# An antibody Fv against the helical face of monooxygenase YcnE

A lone glycine interrupts an alanine-rich helix of monooxygenase YcnE, from Burkholderiales, leaving its backbone open to a binder. Every structure and outcome described here is computed; none comes from an experiment.

Target: MHYVFARITVKPEVAELAKSLLLDLVAKSRQHPGCMAYELFQQTEAPHVFQTVEHWKDKADAEAHMKTLHVGAALAAASPLLATGPEIVAYGRLA

Starting Fv, numbered sequentially along each chain: VH: EVQLQESGPSLVKPSQTLSLTCSVTGDSVTNGNWSWIRKFPGNKLEYMGYIILGGITYYHPSLKSRISITRDTSKNQYYLQLNSVTTEDTATYYCASQSNYVWGAGTTVTVSS VL: DIVLTQSPATLSVTPGDSVSLSCRASQSILKFLHWYQQKSHESPRLLIKYASQSMSGIPSRFSGSGSGTDFTLSINSVETEDFGMYFCQQLYSLPFTFGGGTKLEIK

In silico complex, binder last:
Amino acid sequence: MHYVFARITVKPEVAELAKSLLLDLVAKSRQHPGCMAYELFQQTEAPHVFQTVEHWKDKADAEAHMKTLHVGAALAAASPLLATGPEIVAYGRLA
Amino acid sequence: EVQLQESGPSLVKPSQTLSLTCSVTGDSVTNGNWSWIRKFPGNKLEYMGYIILGGITYYHPSLKSRISITRDTSKNQYYLQLNSVTTEDTATYYCASQSNYVWGAGTTVTVSS
Amino acid sequence: DIVLTQSPATLSVTPGDSVSLSCRASQSILKFLHWYQQKSHESPRLLIKYASQSMSGIPSRFSGSGSGTDFTLSINSVETEDFGMYFCQQLYSLPFTFGGGTKLEIK
């Protein structure tokens, strides 16, 4: 069991564009081997801030997913939209 | 202000390896989208590939067997290597930041005997 | 690969004319479309990002519109400094691709 949380902060003026790109990413990511859940959230008071909550069978599956072409495209397309670098952190489940 | 500058040979013989350097000032090559793009005679542009966050690379499928993009964070540079060149690789080569919307001045490379 | 088709290939005008340049994508790219200007012996300059967002310092006579598959760059009252090549680029799907360009030239 391997959990990954990614915080994605974009420039406010491109929030709707980023949302569309990230929803496309979610749909494709849910189809990957070892993806047990892949959820996307938008901060209600800061709509330019997004959060993924990802649950992977193991670390190797999450790492393989990061190397796919569709994730590469999403990262490259999102790069000019970012206000800051994305924060991608693995977590252990406590409860 | 972000600035990019290409350097390398202007003439390369067929079957050799083309090696170019992009020197970056005003930003770190550790983060962002650091791309190579080339313009053929006749004004056709081709996106060759990138290196981005975490050292993740992408290469155009037509080049994937011959291309390598790497970086050196201590020198704040990133590099293009294109193996086994032919005359069809004759082009003006640009390094570009897709995150800062800045292109280098470009360097013309001729592949000829 | 997503093909971007620019038309016309060449556009001959006199200063003061207003013009529209077309870029059509072979499939939807949302608004992930950039417009560049490139003059002889210069690197490309980004004019319009994300279909309609003008870059800082770009004259207000340049504007972009469209989404999905059909995109337009408009130049209201062309000036002599505007002559050169114009390219569109999509950044939606890898490989990222460019249009073939439109040459804007003096009549």

The glycine is the target's Gly72. Heavy-chain Tyr50 starts out hydrogen-bonded to its backbone, while light-chain Phe32 and Tyr50 cover a hydrophobic patch of target Leu17, Leu21 and Leu81. Below, binder residues carry a chain label and unlabelled residues are the target's.

## CDR-H2 and the light-chain loops

The first candidate combines heavy-chain Y50F with light-chain L30V/Y50W; the predicted verdict is strongly detrimental. The model finds no reliable pose. Phenylalanine lacks the hydroxyl that reaches Gly72, and tryptophan may crowd Leu17 and Leu81, but neither effect is isolated.

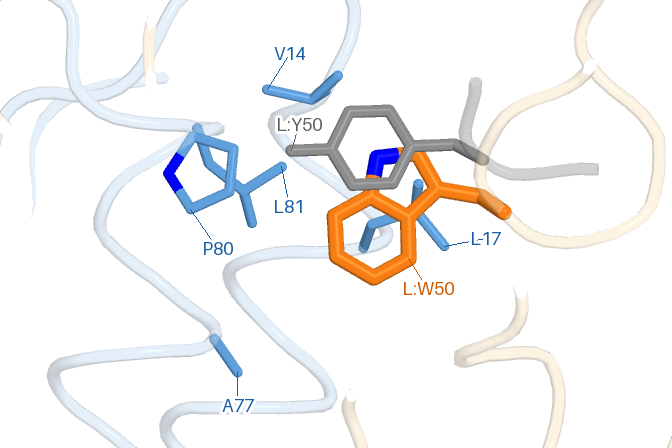
Light-chain Y50W near Leu17 and Leu81, with the old side chain gray, the new one orange and target residues blue. Only one of the repeated predictions is pictured each time, with dashes for its possible hydrogen bonds; the text goes by what most predictions agree on, which may be fewer bonds.

What heavy-chain Y58L with light-chain L30M/F32D does to predicted binding is reduce it sharply. No dependable complex emerges. The likeliest culprit is the aspartate, which puts a charge where light-chain Phe32 lay against Leu17 and Leu21.

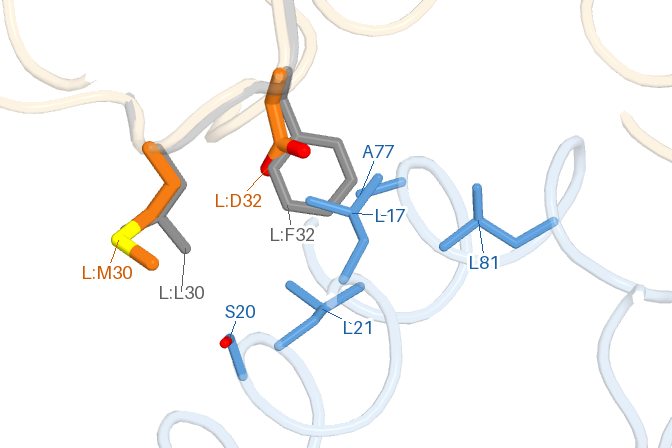
Light-chain F32D/L30M near Leu17, Ser20 and Leu21, laid onto the earlier pose.

For heavy-chain I56G with light-chain Y92F/L94E, computed affinity declines steeply. Only light-chain Leu94 was well seated beforehand, on Gly72 and Ala73; the other two residues grazed the target. With no trustworthy pose, blame cannot be assigned.

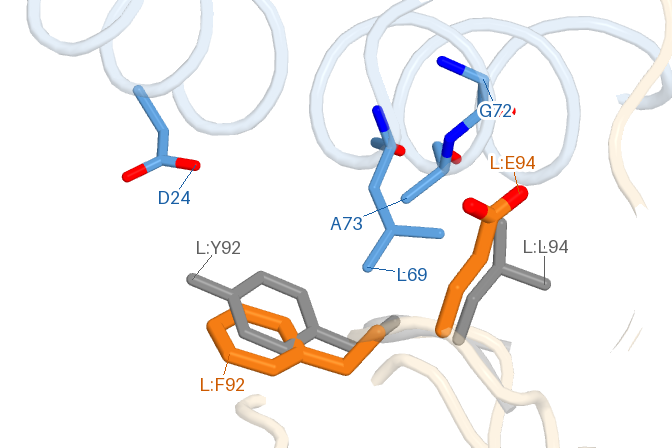
Light-chain Y92F/L94E near Asp24, Gly72 and Ala73.

## CDR-H3 and the Leu17 patch

In this model, heavy-chain T57I/Q98I with light-chain P95L appears to leave the binder better at binding, and it becomes the running best. The contacts explain little. Heavy-chain Ile98 only brushes Ala76 and Pro80, and the other edited positions have no lasting contact. Heavy-chain Tyr58 adds packing on Gly72, while heavy-chain Tyr50 loses its hydrogen bond there. A change in loop shape is possible.

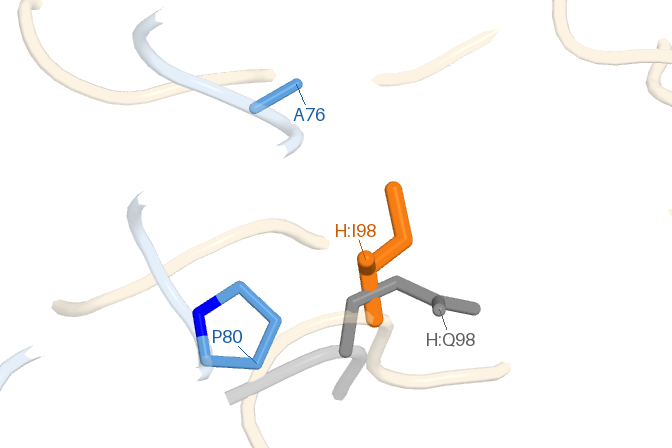
Heavy-chain Q98I beside Ala76 and Pro80.

Swapped into the running best, heavy-chain Y58L/I98L with light-chain Y50R severely impairs modelled binding. The model cannot place the Fv reliably. Light-chain Tyr50 packed on Leu17 and Leu81 and hydrogen-bonded to the Ala77 backbone, and a charged arginine seems a poor substitute. Heavy-chain Tyr58 also gives up its ring over Leu69 and Gly72.

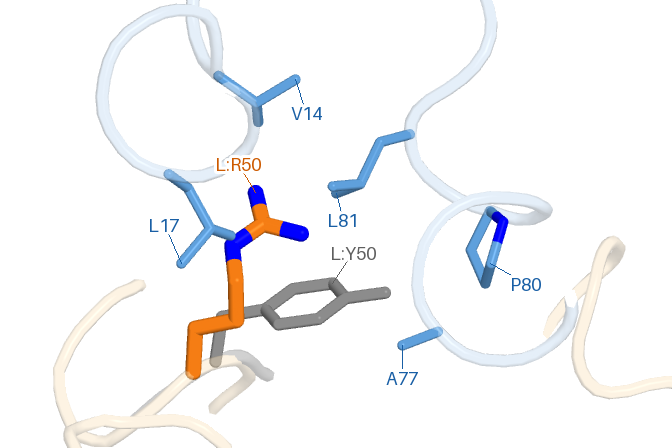
Light-chain Y50R near Leu17, Ala77 and Leu81, laid onto the earlier pose.

Heavy-chain G32Y with light-chain Y50F/Q53L makes predicted binding much weaker. The pose is again uncertain. Phenylalanine keeps the ring of light-chain Tyr50 but cannot hydrogen-bond to Ala77, and a tyrosine may not fit where heavy-chain Gly32 skimmed Ser79.

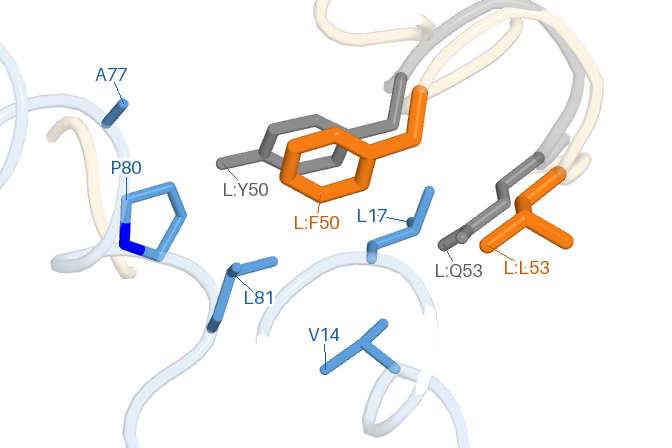
Light-chain Y50F/Q53L near Val14, Leu17, Ala77 and Leu81.

## The Gly72 and Ala73 surface

Next comes heavy-chain Y58F/I98M with light-chain L94N; the computed verdict is beneficial, and the edits are carried forward. Heavy-chain Phe58 covers Gly72 and Ala76 in place of Leu69 and Gly72. Heavy-chain Met98 settles on Pro80, plausibly helped by its flexible, nonpolar reach, whereas light-chain Asn94 makes only glancing contact.

The wider interface shifts too. Heavy-chain Ser99 trades its Ser79 hydrogen bond for a backbone bond to Lys11, heavy-chain Ile52 gains Ser79, and light-chain Phe32 gains Leu81. Heavy-chain Tyr101 leaves Pro80, and light-chain Tyr50 loses its Ala77 bond.

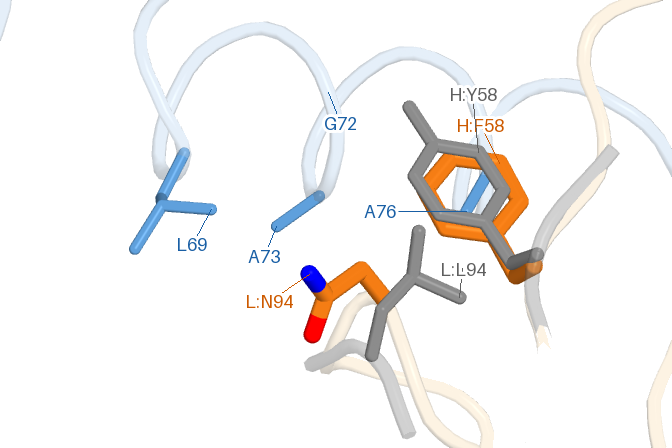
Heavy-chain Y58F and light-chain L94N near Gly72, Ala73 and Ala76, with the old binder laid onto the new pose.

What heavy-chain F58M with light-chain Y92A/N94R does to predicted binding is essentially nothing, so the running best stays. Heavy-chain Met58 has no stable contact, and light-chain Ala92 gives up the tyrosine's hydrogen bond to Asp24. Light-chain Arg94 packs on Gly72 and Ala73, perhaps offsetting those losses.

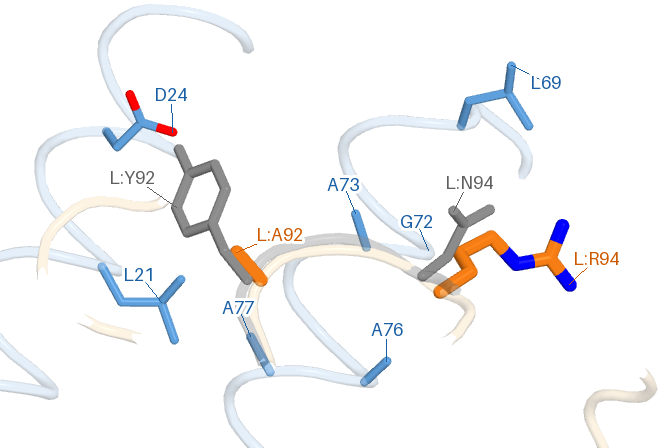
Light-chain Y92A/N94R near Asp24, Gly72 and Ala73.

For light-chain N94L alone, modelled affinity improves, giving a new running best. The restored leucine rests on Gly72 and Ala73, which asparagine hardly reached. This shallow surface seems to favor a side chain long enough to lie across it. The result also suggests that the earlier gain came despite the asparagine.

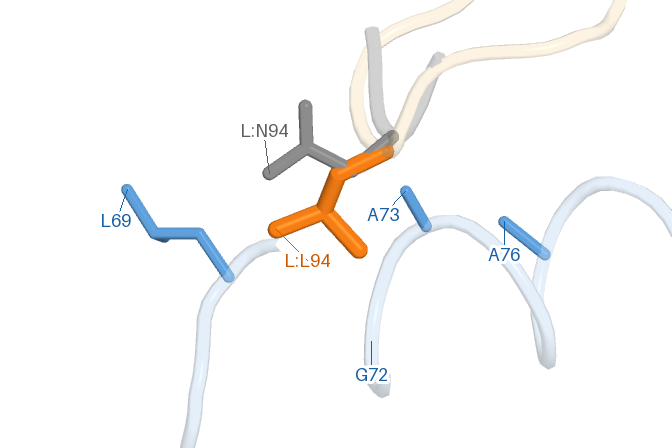
Light-chain N94L over Gly72 and Ala73.

## Ala76 to Pro80 and the neighboring helix

In this model, heavy-chain S99H with light-chain K31T/Y50I appears to leave the binder far worse at binding. No convincing pose remains. Heavy-chain Ser99 bonded to Lys11 through the backbone, which histidine could also do if its bulk fits. Isoleucine removes the light-chain Tyr50 ring from Leu17 and Leu81, another possible cause.

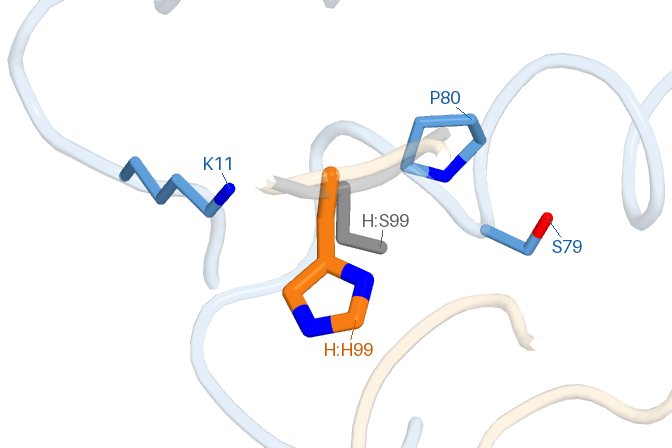
Heavy-chain S99H near Lys11, Ser79 and Pro80, laid onto the earlier pose.

Swapped into the running best, heavy-chain N33D with light-chain L30R/F96L greatly impairs predicted binding. The complex cannot be modelled with confidence. Each edit disturbs a contact: heavy-chain Asn33 hydrogen-bonded to Ser79, light-chain Leu30 packed on Ser20, and light-chain Phe96 covered Ala76. Two new charges and a lost ring could each contribute.

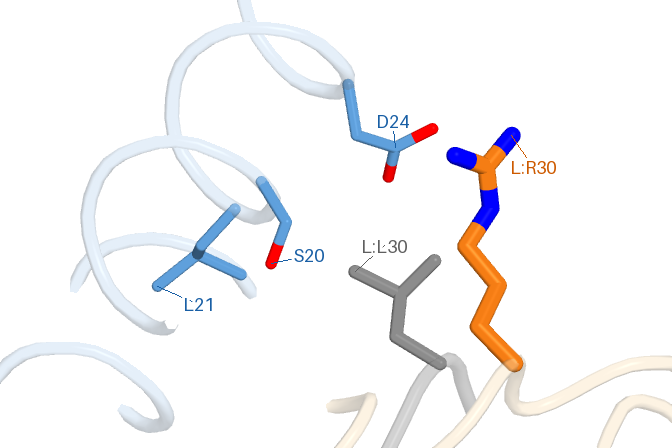
Light-chain L30R near Ser20, Leu21 and Asp24, laid onto the earlier pose.

Light-chain L91Y by itself makes computed binding far weaker. No reliable pose survives, although the leucine only grazed Ala77 and Pro80. There is probably too little room for a tyrosine, so a light contact need not mean spare space.

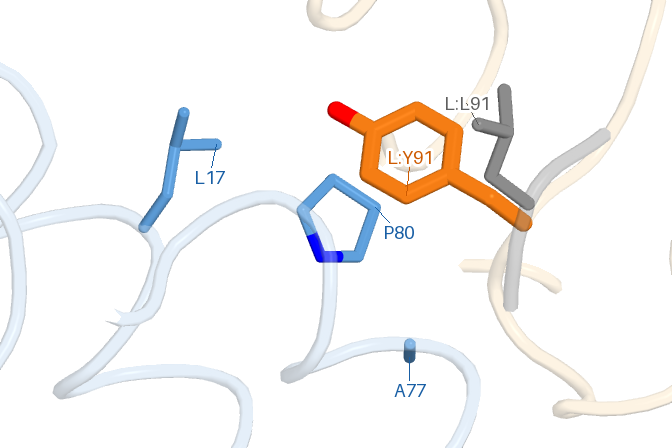
Light-chain L91Y near Leu17, Ala77 and Pro80, laid onto the earlier pose.

Heavy-chain Y50G is also tested alone; the predicted verdict is strongly detrimental. The model no longer settles on a pose. The tyrosine packed on Ala76 and had already lost its Gly72 bond, so the missing side chain probably matters for packing or for supporting neighboring loops.

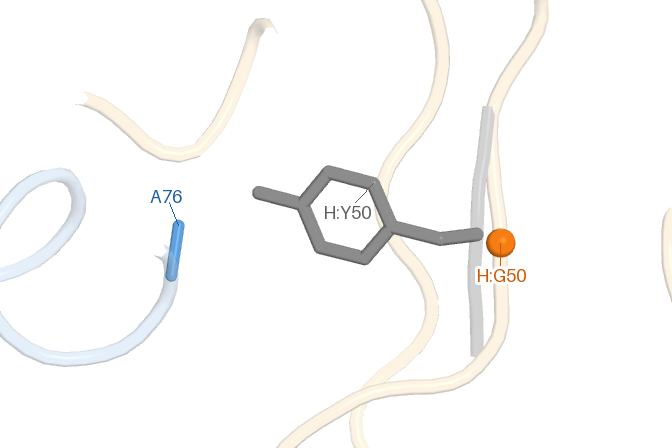
Heavy-chain Y50G beside Ala76, laid onto the earlier pose.

What heavy-chain L53S with light-chain F32W/Y92F does to modelled binding is cut it drastically. No pose is dependable. Serine shortens the heavy-chain residue that covered Leu82 and Gly85. Tryptophan may overfill the space light-chain Phe32 occupied among Leu17, Leu21, Ala77 and Leu81, and light-chain Phe92 cannot make the tyrosine's bonds to Asp24 and Lys28.

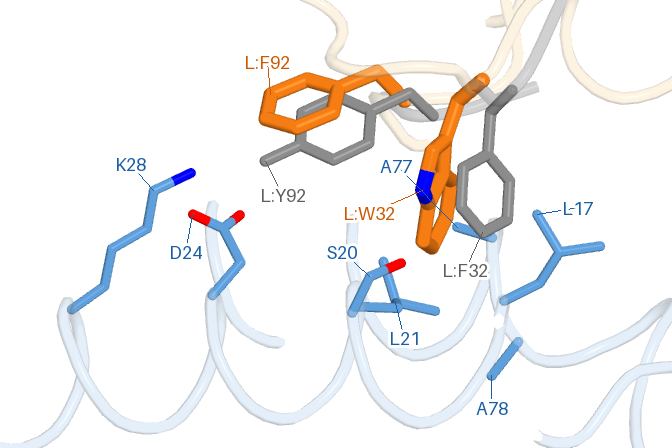
Light-chain F32W/Y92F near Leu17, Leu21, Asp24 and Lys28, laid onto the earlier pose.

For heavy-chain Y101L with light-chain L94E/F96Y, predicted affinity improves, and this candidate becomes the running best. Light-chain Tyr96 keeps the ring on Ala76 and adds a hydrogen bond to its backbone, a plausible though unisolated source of the gain. Light-chain Glu94 still packs on Gly72, so the edit seen in an earlier losing candidate is tolerated here.

Heavy-chain residue 101 has no regular contact before or after. Elsewhere, heavy-chain Asn33 gains packing on Pro80, heavy-chain Phe58 on Ala76, and light-chain Leu30 on Leu21.

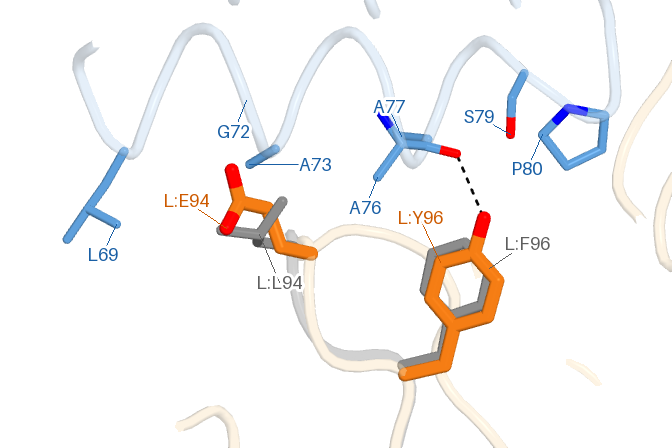
Light-chain L94E/F96Y near Gly72, Ala73 and Ala76.

## The Asp24 and Lys28 edge, and CDR-H2

In this model, heavy-chain F58Y with light-chain Y92N/S93G appears to leave the binder worse at binding. Heavy-chain Tyr58 gains a hydrogen bond to the Gly72 backbone, and light-chain position 93 stays marginal. Light-chain Asn92, however, loses the bonds to Asp24 and Lys28 and most contact with Leu21. That may explain the drop, though alanine there was tolerated alongside different edits.

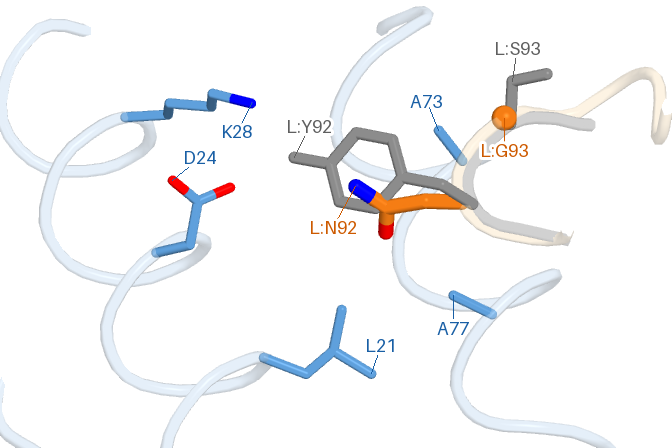
Light-chain Y92N/S93G near Leu21, Asp24 and Lys28.

Swapped into the running best, heavy-chain F58Y/M98Q/L101Y impairs computed binding. These returns to the starting residues keep the contacts with Ala76 and Pro80, but light-chain Tyr96 stops packing on Ala76. The contacts offer little further explanation, though glutamine may suit the nonpolar proline less well than methionine does.

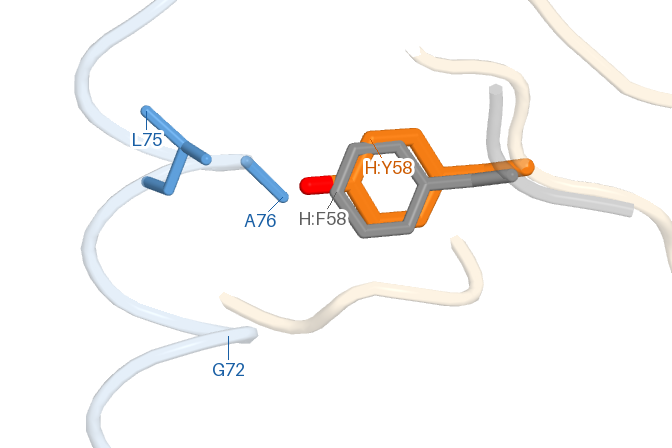
Heavy-chain F58Y near Gly72, Leu75 and Ala76.

Heavy-chain I52V with light-chain Y50F/Y92L makes predicted binding much weaker. Heavy-chain Val52 moves from Leu75 and Ser79 to Ala76, and light-chain Leu92 loses Leu21, Asp24 and Lys28. Light-chain Phe50 spreads onto Val14 and Pro80, while heavy-chain Asn33 and Met98 stop packing on Pro80 and heavy-chain Leu53 trades Leu82 for Pro86. The Fv seems to shift, and its new contacts do not compensate.

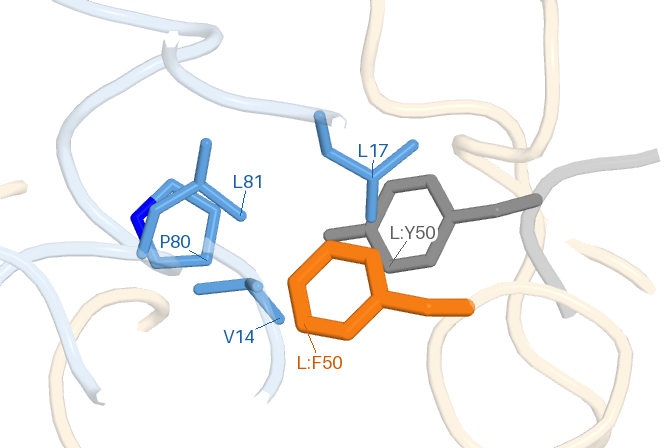
Light-chain Y50F among Val14, Leu17, Pro80 and Leu81.

## What the target wants

The overall best carries heavy-chain T57I/Y58F/Q98M/Y101L and light-chain L94E/P95L/F96Y. It is predicted to bind far better than the start, with a confidently modelled interface.

Final sequence: VH: EVQLQESGPSLVKPSQTLSLTCSVTGDSVTNGNWSWIRKFPGNKLEYMGYIILGGIIFYHPSLKSRISITRDTSKNQYYLQLNSVTTEDTATYYCASMSNLVWGAGTTVTVSS VL: DIVLTQSPATLSVTPGDSVSLSCRASQSILKFLHWYQQKSHESPRLLIKYASQSMSGIPSRFSGSGSGTDFTLSINSVETEDFGMYFCQQLYSELYTFGGGTKLEIK

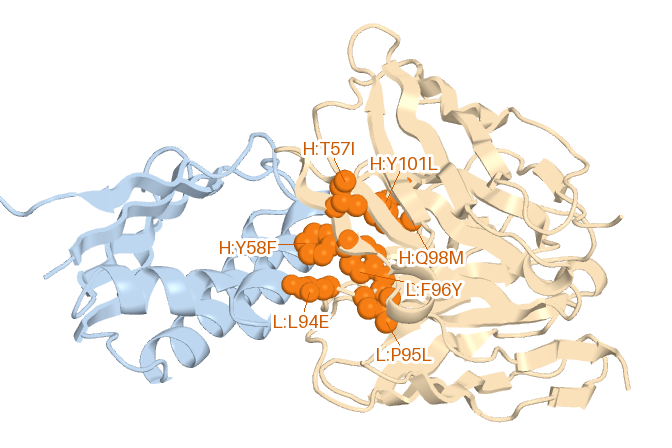
The final complex, with the target pale blue, the binder pale orange and side chains that differ from the start as orange spheres.

The predictions favor aromatic rings around Ala76: heavy-chain Tyr50 and Phe58, plus light-chain Tyr96, which also bonds to the backbone. Over Gly72, light-chain position 94 seems to need reach more than a particular charge. Heavy-chain Ile52, Leu53 and Met98 supply nonpolar cover from Leu75 to Gly85, including Pro80, with hydrogen bonds from heavy-chain Asn33 to Ser79 and heavy-chain Ser99 to Lys11.

On the patch of Leu17, Leu21 and Leu81, the predictions favor keeping light-chain Leu30, Phe32 and Tyr50. Every candidate that replaces one fares far worse, though always with other edits present. Light-chain Tyr92 links this patch to Asp24 and Lys28 and is worth keeping, although one candidate holds steady without it.

The clearest edits to avoid, each isolated in the modelling, are tyrosine at light-chain 91, glycine at heavy-chain 50 and, less severely, asparagine in place of leucine at light-chain 94. New charges against the leucine patch also look unfavorable, on less direct evidence.